Interviewer: The target is an SKP1-like protein from Pentapetalae: MSTKIIELKSNDGETFKVEEKVAIQSQTIAHMVEDDCANSEIPLPNVTGKILSLVIEYCKKHNVDEANPISAEELKKWDEKFLEIDQPTLFELILGANYLNIKSLLDLTCQTVADMITGKTLDEIRAHFNIENDFTPEEEEEIRRENQWAFE

The starting design is a 63-residue minibinder: MLKKKIKKLKKKAEHLGINVEELYDIFDKIEKLVKKGKFDEADNLIEAYEHLFNTIEQKLKKQ

Modelled complex:
């Protein structure tokens, strides 16, 4: 099997060249490859370059083959170190893992947040994860009123 | 579709003891995406938070 390189483009314009074997750990990307959409750059409109780089790093480490064997214990320690990241980034990684359909990463990141919660109140968790608001106060109020139908 | 998913997510948050004020930030982001017509992004957010809340619930059941 020849090594094929897939080019990925984040929503903020960063490009990444990744081996196909690494990239298809994402079921989303695997489907695009199967549909012959990988002839050029694959645009990923819902993930930033920052998050995509983390996803690629995870997928490279978890690409288990004869050329790079790793024990389950070593991989677990690597995963723990890999997720020593700030919490806003961790939440973005959850979203990226879900978007790209990488179940192992989604499970890992969600478990990491769940472990943090066992020792913290919900208020501490909310403040700690500092969810940003990119609308003005007037836009937020208008959007909230106008979109209440979506919640009922 | 999205309305049912959002309602299910709200019920899960309530079951886990997350009060309404603290939910506004999460649901405000979903509402902004829906208003912009970014339904796929909103759906991704809902699915990701559903997975997270389910993970939290499972951990709490083990305690």
């Amino acid at each position: 099997m020849s090594t094929k390189i897939i080019e990925l483009k984040s929503n903020d314009g960063e490009t990444f060249k990744v081996e196909e074997k690494v990239a298809i750990q994402s079921q989303t990307i695997a489907h695009m490859v199967e549909d012959d959409c990988a002839n050029s750059e694959i645009p990923l409109p819902n993930v930033t370059g920052k998050i995509l780089s983390l996803v690629i790093e995870y997928c490279k480490k978890h690409n288990v083959d004869e050329a790079n064997p790793i024990s389950a214990e070593e991989l677990k320690k690597w995963d723990e170190k890999f997720l020593e990241i700030d919490q806003p980034t961790l939440f973005e990684l959850i979203l990226g893992a879900n978007y790209l359909n990488i179940k192992s990463l989604l499970d890992l990141t969600c478990q990491t947040v769940a472990d943090m919660i066992t020792g913290k109140t919900l208020d501490e968790i909310r403040a700690h994860f500092n969810i940003e608001n990119d609308f003005t106060p007037e836009e937020e109020e208008e959007i909230r009123r106008e979109n209440q139908w979506a919640f009922e | 579709m999205l309305k049912k998913k959002i309602k299910k997510l709200k019920k899960k948050a309530e079951h886990l003891g997350i009060n309404v004020e603290e939910l506004y930030d999460i649901f405000d982001k979903i509402e902004k995406l829906v208003k912009k017509g970014k339904f796929d992004e909103a759906d991704n957010l809902i699915e990701a938070y559903e997975h997270l809340f389910n993970t939290i619930e499972q951990k709490l059941k083990k305690q």

Where do they meet?

Designer: On a largely helical face of the target. The binder's third helix lays Leu45, Ala48, Tyr49, Leu52 and Ile56 along a hydrophobic strip that includes target Phe91, Leu95, Cys110, Val113 and Ala114, with polar contacts around it. All structures and outcomes here are a model's predictions, plausible but never measured.

Interviewer: Is binding gained or reduced with D28Y and L52F?

Designer: Greatly reduced, the model predicts. Binder Leu52 rests against target Phe91, Cys110 and Val113, while Asp28 has no stable contact. The variant cannot be placed reliably. A phenyl ring may crowd the leucine's space, but the replacements aren't tested separately.

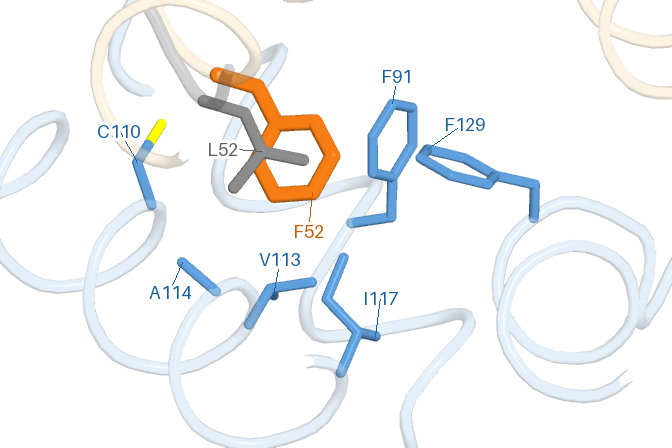
L52F near target Phe91, Cys110 and Val113, with the old side chain gray, the new one orange and target residues blue. Throughout, dashed lines are the polar contacts of just the one model drawn; some don't hold up in repeat predictions, and the text doesn't count them.

Interviewer: After E21I, does the binder hold the target more or less avidly?

Designer: Apparently neither; predicted binding looks unchanged. Binder Glu21, in a loop, has no lasting partner. Isoleucine meets target Phe135 and Glu140 in a shifted pose, but that brings no evident benefit, so the starting design remains the current lead.

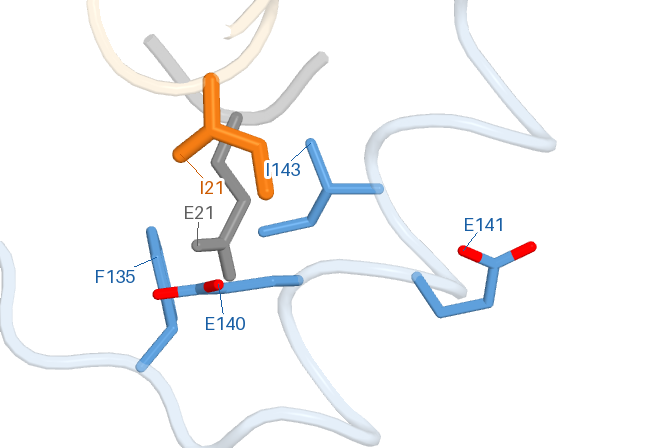
E21I near target Phe135 and Glu140, with the old binder overlaid on the new pose.

Interviewer: Choose one label for E41Y with I56W: beneficial, detrimental or neutral.

Designer: Detrimental, by prediction. Binder Glu41 only grazes target Asn46, and Ile56 sits on target Ala114. With both aromatics, no dependable pose emerges. Tryptophan may be too bulky there, though the tyrosine could also be responsible.

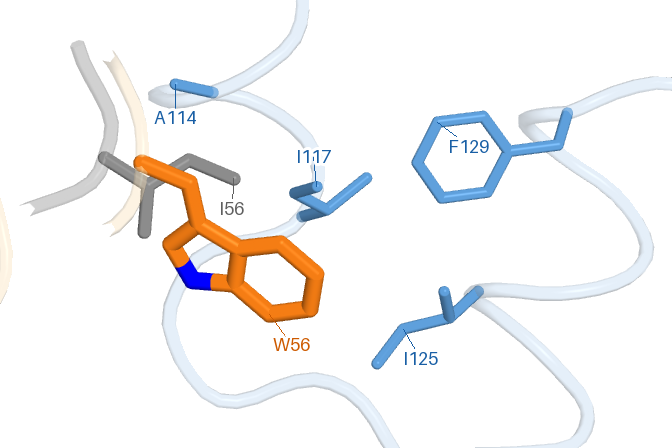
I56W beside target Ala114 and Ile117.

Interviewer: Does D25E improve complementarity at the interface?

Designer: No, computed binding is about the same. The pose moves, but neither acid at binder loop position 25 keeps a target contact. An extra methylene with the same charge seems to matter little.

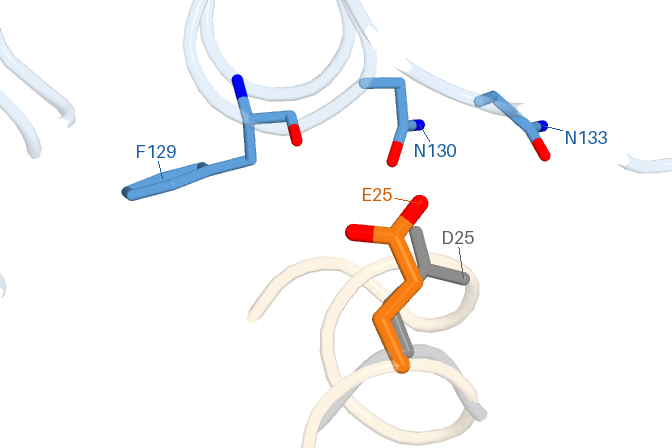
D25E near target Phe129, Asn130 and Asn133, with the old binder superposed on the new pose.

Interviewer: Should E22D go into an affinity-maturation round?

Designer: It's optional; predicted binding seems unaffected. Binder Glu22 has no steady partner in this design, and the shorter aspartate finds none despite a change in pose. We keep the glutamate.

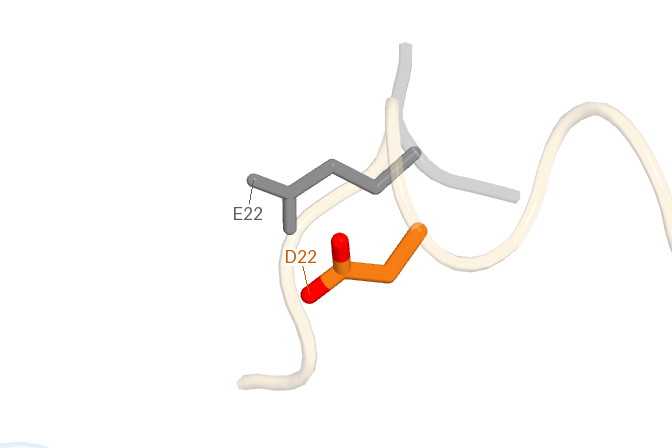
E22D with the old binder overlaid on the new pose and no target residue close enough to draw.

Interviewer: Would you expect K35Y and A48M to help the binder engage the target?

Designer: No, they should hinder it severely. Binder Lys35 makes no regular contact, whereas Ala48 tucks against target Leu95 and Asn98. The pair leaves no credible pose. I suspect methionine needs more room than that spot offers, although this step doesn't isolate it.

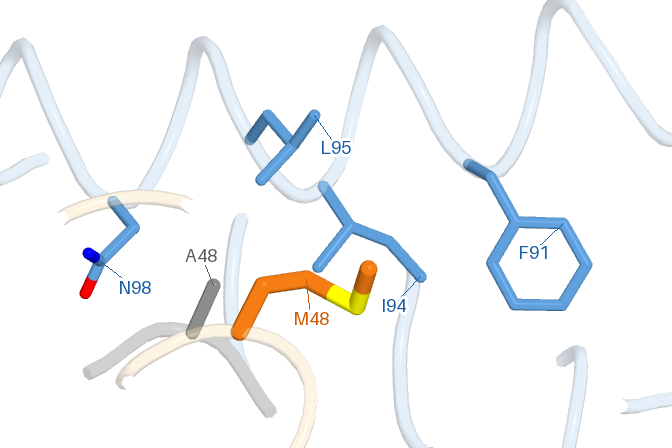
A48M among target Phe91, Ile94, Leu95 and Asn98.

Interviewer: Is binding gained or reduced with T55W?

Designer: Sharply reduced, in the prediction. Binder Thr55 lies against target Cys110 and Gln111, and tryptophan alone is enough to leave the pose uncertain. A large, rigid ring probably fits poorly where the helices run close together.

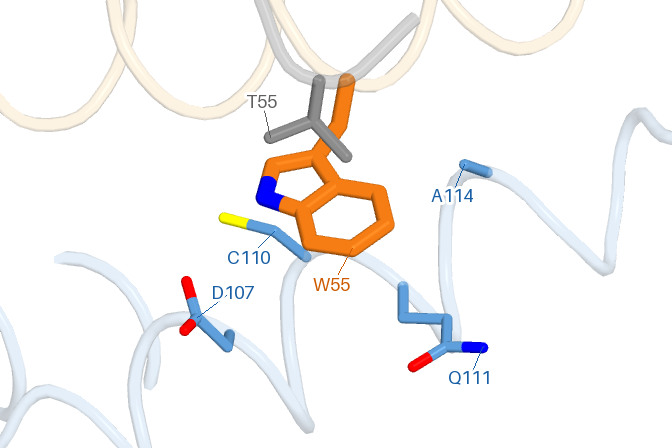
T55W facing target Asp107, Cys110, Gln111 and Ala114.

Interviewer: After L45A and K61A, is the target bound more or less avidly?

Designer: Much more avidly, the model suggests. Binder Leu45 presses on target Leu95, which alanine only brushes; position 61 has no steady contact either way. The binder repositions, and its Lys29 gains a salt bridge to target Glu92 and contact with Leu95. Trimming the leucine may permit a better seating, but the credit belongs to the pair. This becomes the current lead.

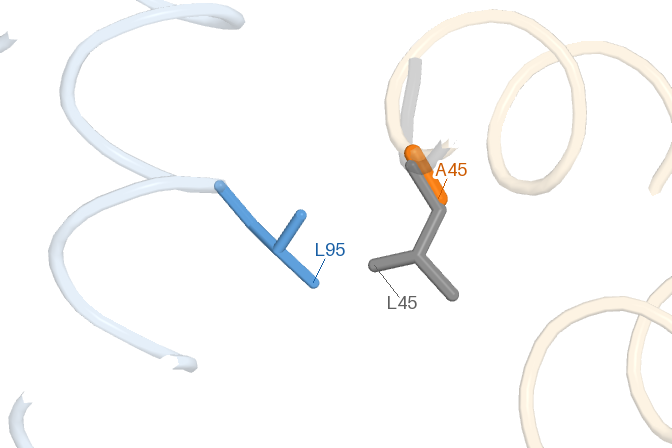
L45A beside target Leu95, with the old binder laid over the new pose.

Interviewer: Beneficial, detrimental or neutral: E22L with I26N?

Designer: Detrimental, as modelled. Binder position 22 loses a faint touch on target Gln87, and Asn26 scarcely reaches target Phe91, which Ile26 covers. As the pose shifts, binder Leu23 picks up Phe91, but Lys29 leaves target Leu95. A polar amide is plausibly a poor partner for that ring, though either replacement could contribute.

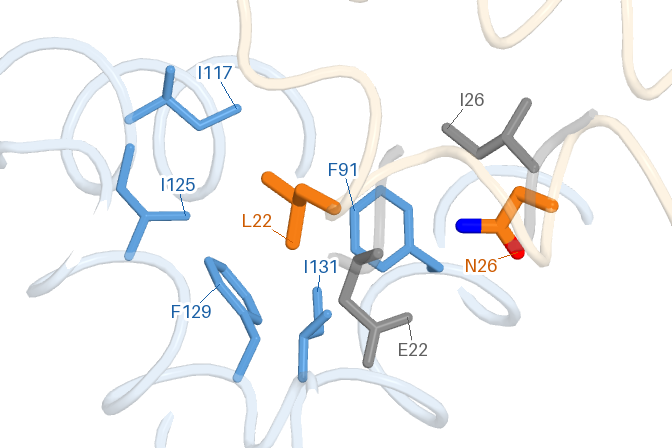
E22L and I26N near target Phe91 and Ile117, with the old binder overlaid on the new pose.

Interviewer: Does I18M improve the fit to the target?

Designer: No, predicted binding hardly changes. Binder Ile18 just skims target Ile117, and methionine has no lasting contact. Binder Ala45 settles onto target Leu95 in the shifted pose, without a net gain, so the replacement is dropped.

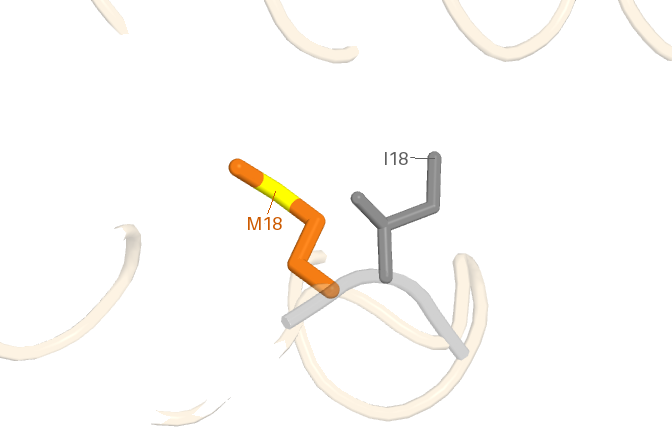
I18M with the old binder superposed on the new pose and no target residue within drawing range.

Interviewer: Should L16F and T55Y go forward for maturation?

Designer: No; they seem to undermine predicted binding. Binder Phe16 grazes target Thr121, where leucine has no contact. Tyr55 keeps threonine's partners and adds a hydrogen bond to target Asp107. The pose shifts, and binder Tyr49 gains contacts with target Ile94 and the Phe91 backbone. These gains don't explain the decline, though it fits the idea that large rings suit position 55 poorly.

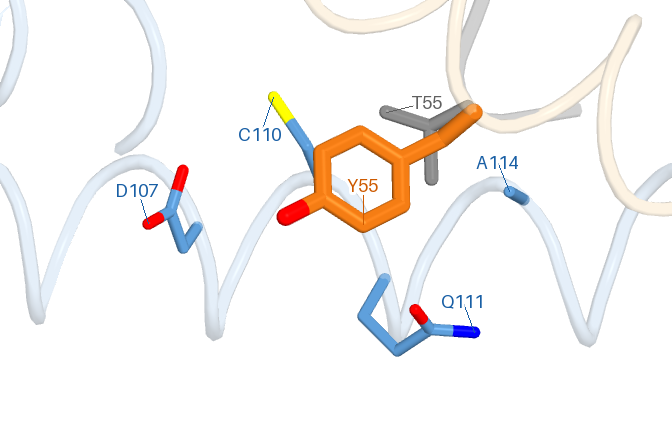
T55Y near target Asp107, Cys110 and Gln111, with the old binder overlaid on the new pose.

Interviewer: Would you expect L23F to help engagement?

Designer: Yes, it should help. In the current lead, binder Leu23 has no stable contact, whereas phenylalanine reaches target Phe91, Met116, Ile117 and Lys120. Its broad ring probably buries hydrophobic surface that leucine leaves open. The pose adjusts, bringing binder Ala45 onto target Leu95 and Tyr49 onto Ile94, while binder Leu60 leaves Thr118. The current lead now includes L23F.

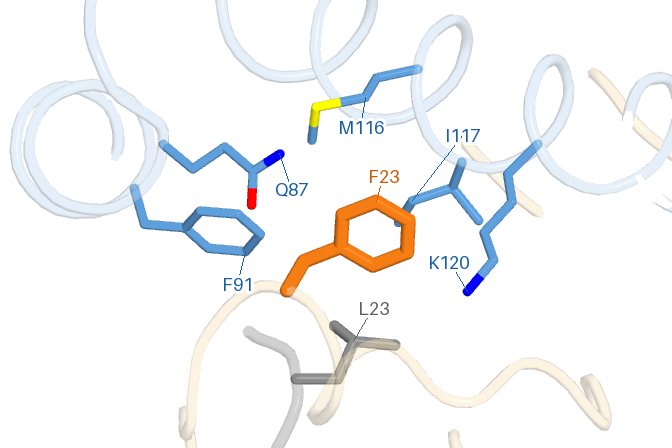
L23F among target Phe91, Met116, Ile117 and Lys120, with the old binder laid over the new pose.

Interviewer: Is binding gained or reduced with I56E and Q63V?

Designer: Heavily reduced, by prediction. The pose moves, and binder position 56 trades target Ala114 for Ile117, putting a carboxylate against a nonpolar side chain. Neither residue at binder position 63 holds a contact, so the cost of shielding that charge from water is the likelier cause.

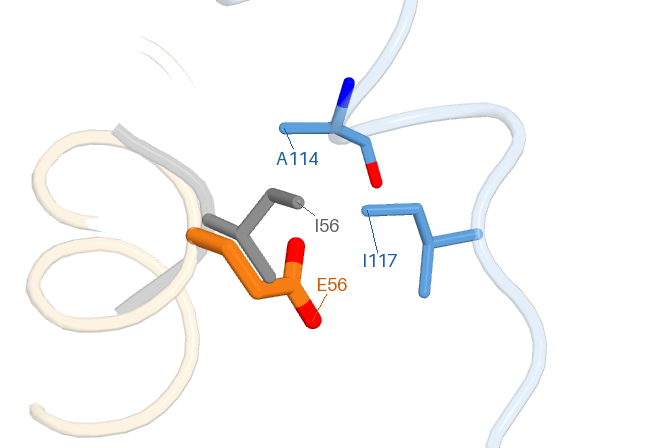
I56E near target Ala114 and Ile117, with the old binder superposed on the new pose.

Interviewer: After A48R, does the binder bind more or less avidly?

Designer: Far less avidly, the model indicates. Binder Ala48 nestles among target Ile94, Leu95 and Asn98, and with arginine there is no trustworthy pose. Taken with the methionine variant, this suggests a space that fits little more than a methyl group.

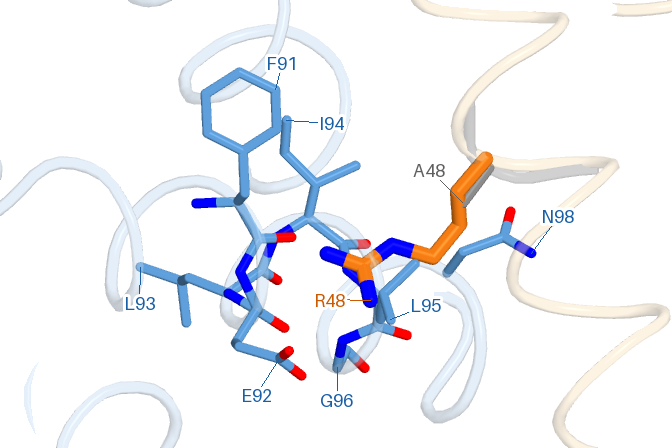
A48R near target Ile94, Leu95 and Asn98, with the variant laid onto the earlier design's pose.

Interviewer: Which label suits F23R with A45L: beneficial, detrimental or neutral?

Designer: Strongly detrimental, as computed. Binder Arg23 keeps none of the phenylalanine's contacts, while Leu45 meets target Leu95 as alanine does. The shifted binder also loses Glu22's salt bridge to target Lys120, Ile26's contact with Phe91 and Glu47's packing against Asn98. Arginine probably suits a greasy patch beside a lysine badly, but the restored leucine may share the blame.

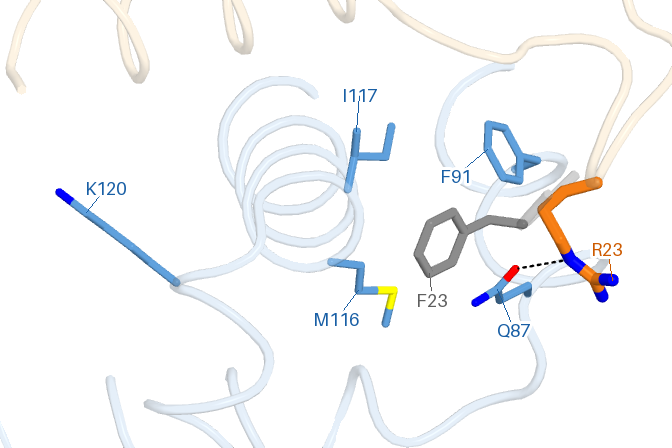
F23R near target Phe91, Met116, Ile117 and Lys120.

Interviewer: Do E22F and K59L improve complementarity?

Designer: No, predicted binding worsens. Two salt bridges disappear: binder Glu22 to target Lys120, and binder Lys59 to target Asp115. Leu59 retains target Ala114 and Thr118. In the new pose, Phe22 meets target Phe91, Val113 and Ile117, but binder Phe23 loses Phe91 and Ile117. The rings seem to compete for one patch, so the added hydrophobic bulk may not repay the lost charge pairs.

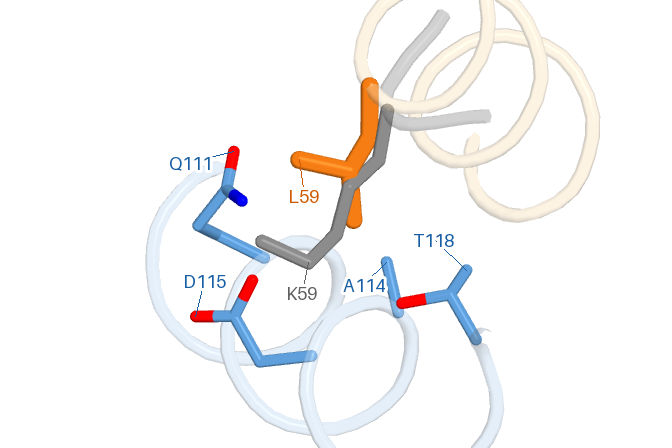
K59L beside target Ala114, Asp115 and Thr118.

Interviewer: Should D40E go into the maturation round?

Designer: Optional; modelled binding seems unaffected. Binder Asp40 has no steady partner, and glutamate only just reaches target Asn46. Binder Phe23 adds target Gln87 and Leu60 regains Thr118, with little apparent effect. The current lead keeps Asp40.

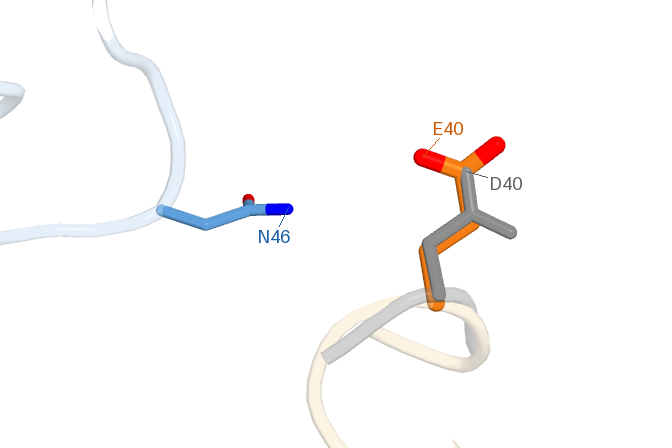
D40E near target Asn46.

Interviewer: Would you expect E47Y and L60D to help engagement?

Designer: No, they should hinder it greatly. Binder Tyr47 still lies against target Asn98 but lacks glutamate's hydrogen bond. Asp60 grazes target Thr118, as leucine does, and loses a light touch on Phe151. The pose shifts: binder Leu52 gains target Phe91, but Tyr49 loses it, Ala48 leaves Ile94, and Glu22's salt bridge breaks. Either replacement could be unsettling the interface.

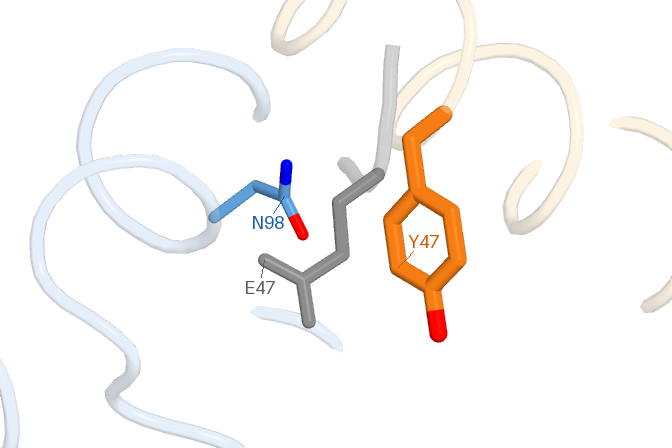
E47Y beside target Asn98.

Interviewer: Which design comes out best overall?

Designer: The one carrying L23F, L45A and K61A. It has a confidently modelled interface and is predicted to bind far better than the start.

Its sequence is: MLKKKIKKLKKKAEHLGINVEEFYDIFDKIEKLVKKGKFDEADNAIEAYEHLFNTIEQKLAKQ

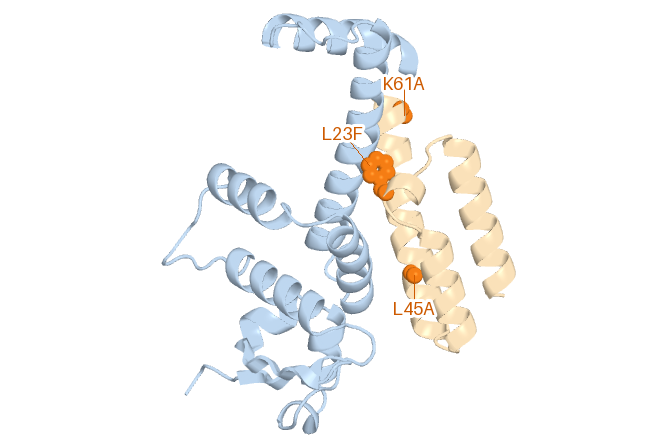
The final complex, with the target pale blue, the binder pale orange and side chains that differ from the start as orange spheres.

Interviewer: What does this target want from a binder?

Designer: The predictions favor a close-fitting helix supported by a hydrophobic loop. On the binder's helix, that means tiny Ala48, probably alanine at 45, compact Thr55, and aliphatic Leu52 and Ile56. Binder Phe23 covers the patch formed by target Phe91, Met116 and Ile117, with binder Val20, Tyr24, Ile26 and Tyr49 also gathering around Phe91.

The favored design surrounds this core with polar partners. Binder Asn44 and Glu47 hydrogen-bond to target Asn98, and binder His51 to target Asp107. Binder Glu22, Lys29 and Lys59 pair with target Lys120, Glu92 and Asp115, respectively.

The predictions argue most directly against arginine at binder position 48 and tryptophan at 55. Less certainly, since those replacements come in pairs, they disfavor aromatics at 52 or 56, charge at 23 or 56, and swapping salt bridges for hydrophobic bulk. Extra contacts at the periphery, as at 21 and 40, appear to add little.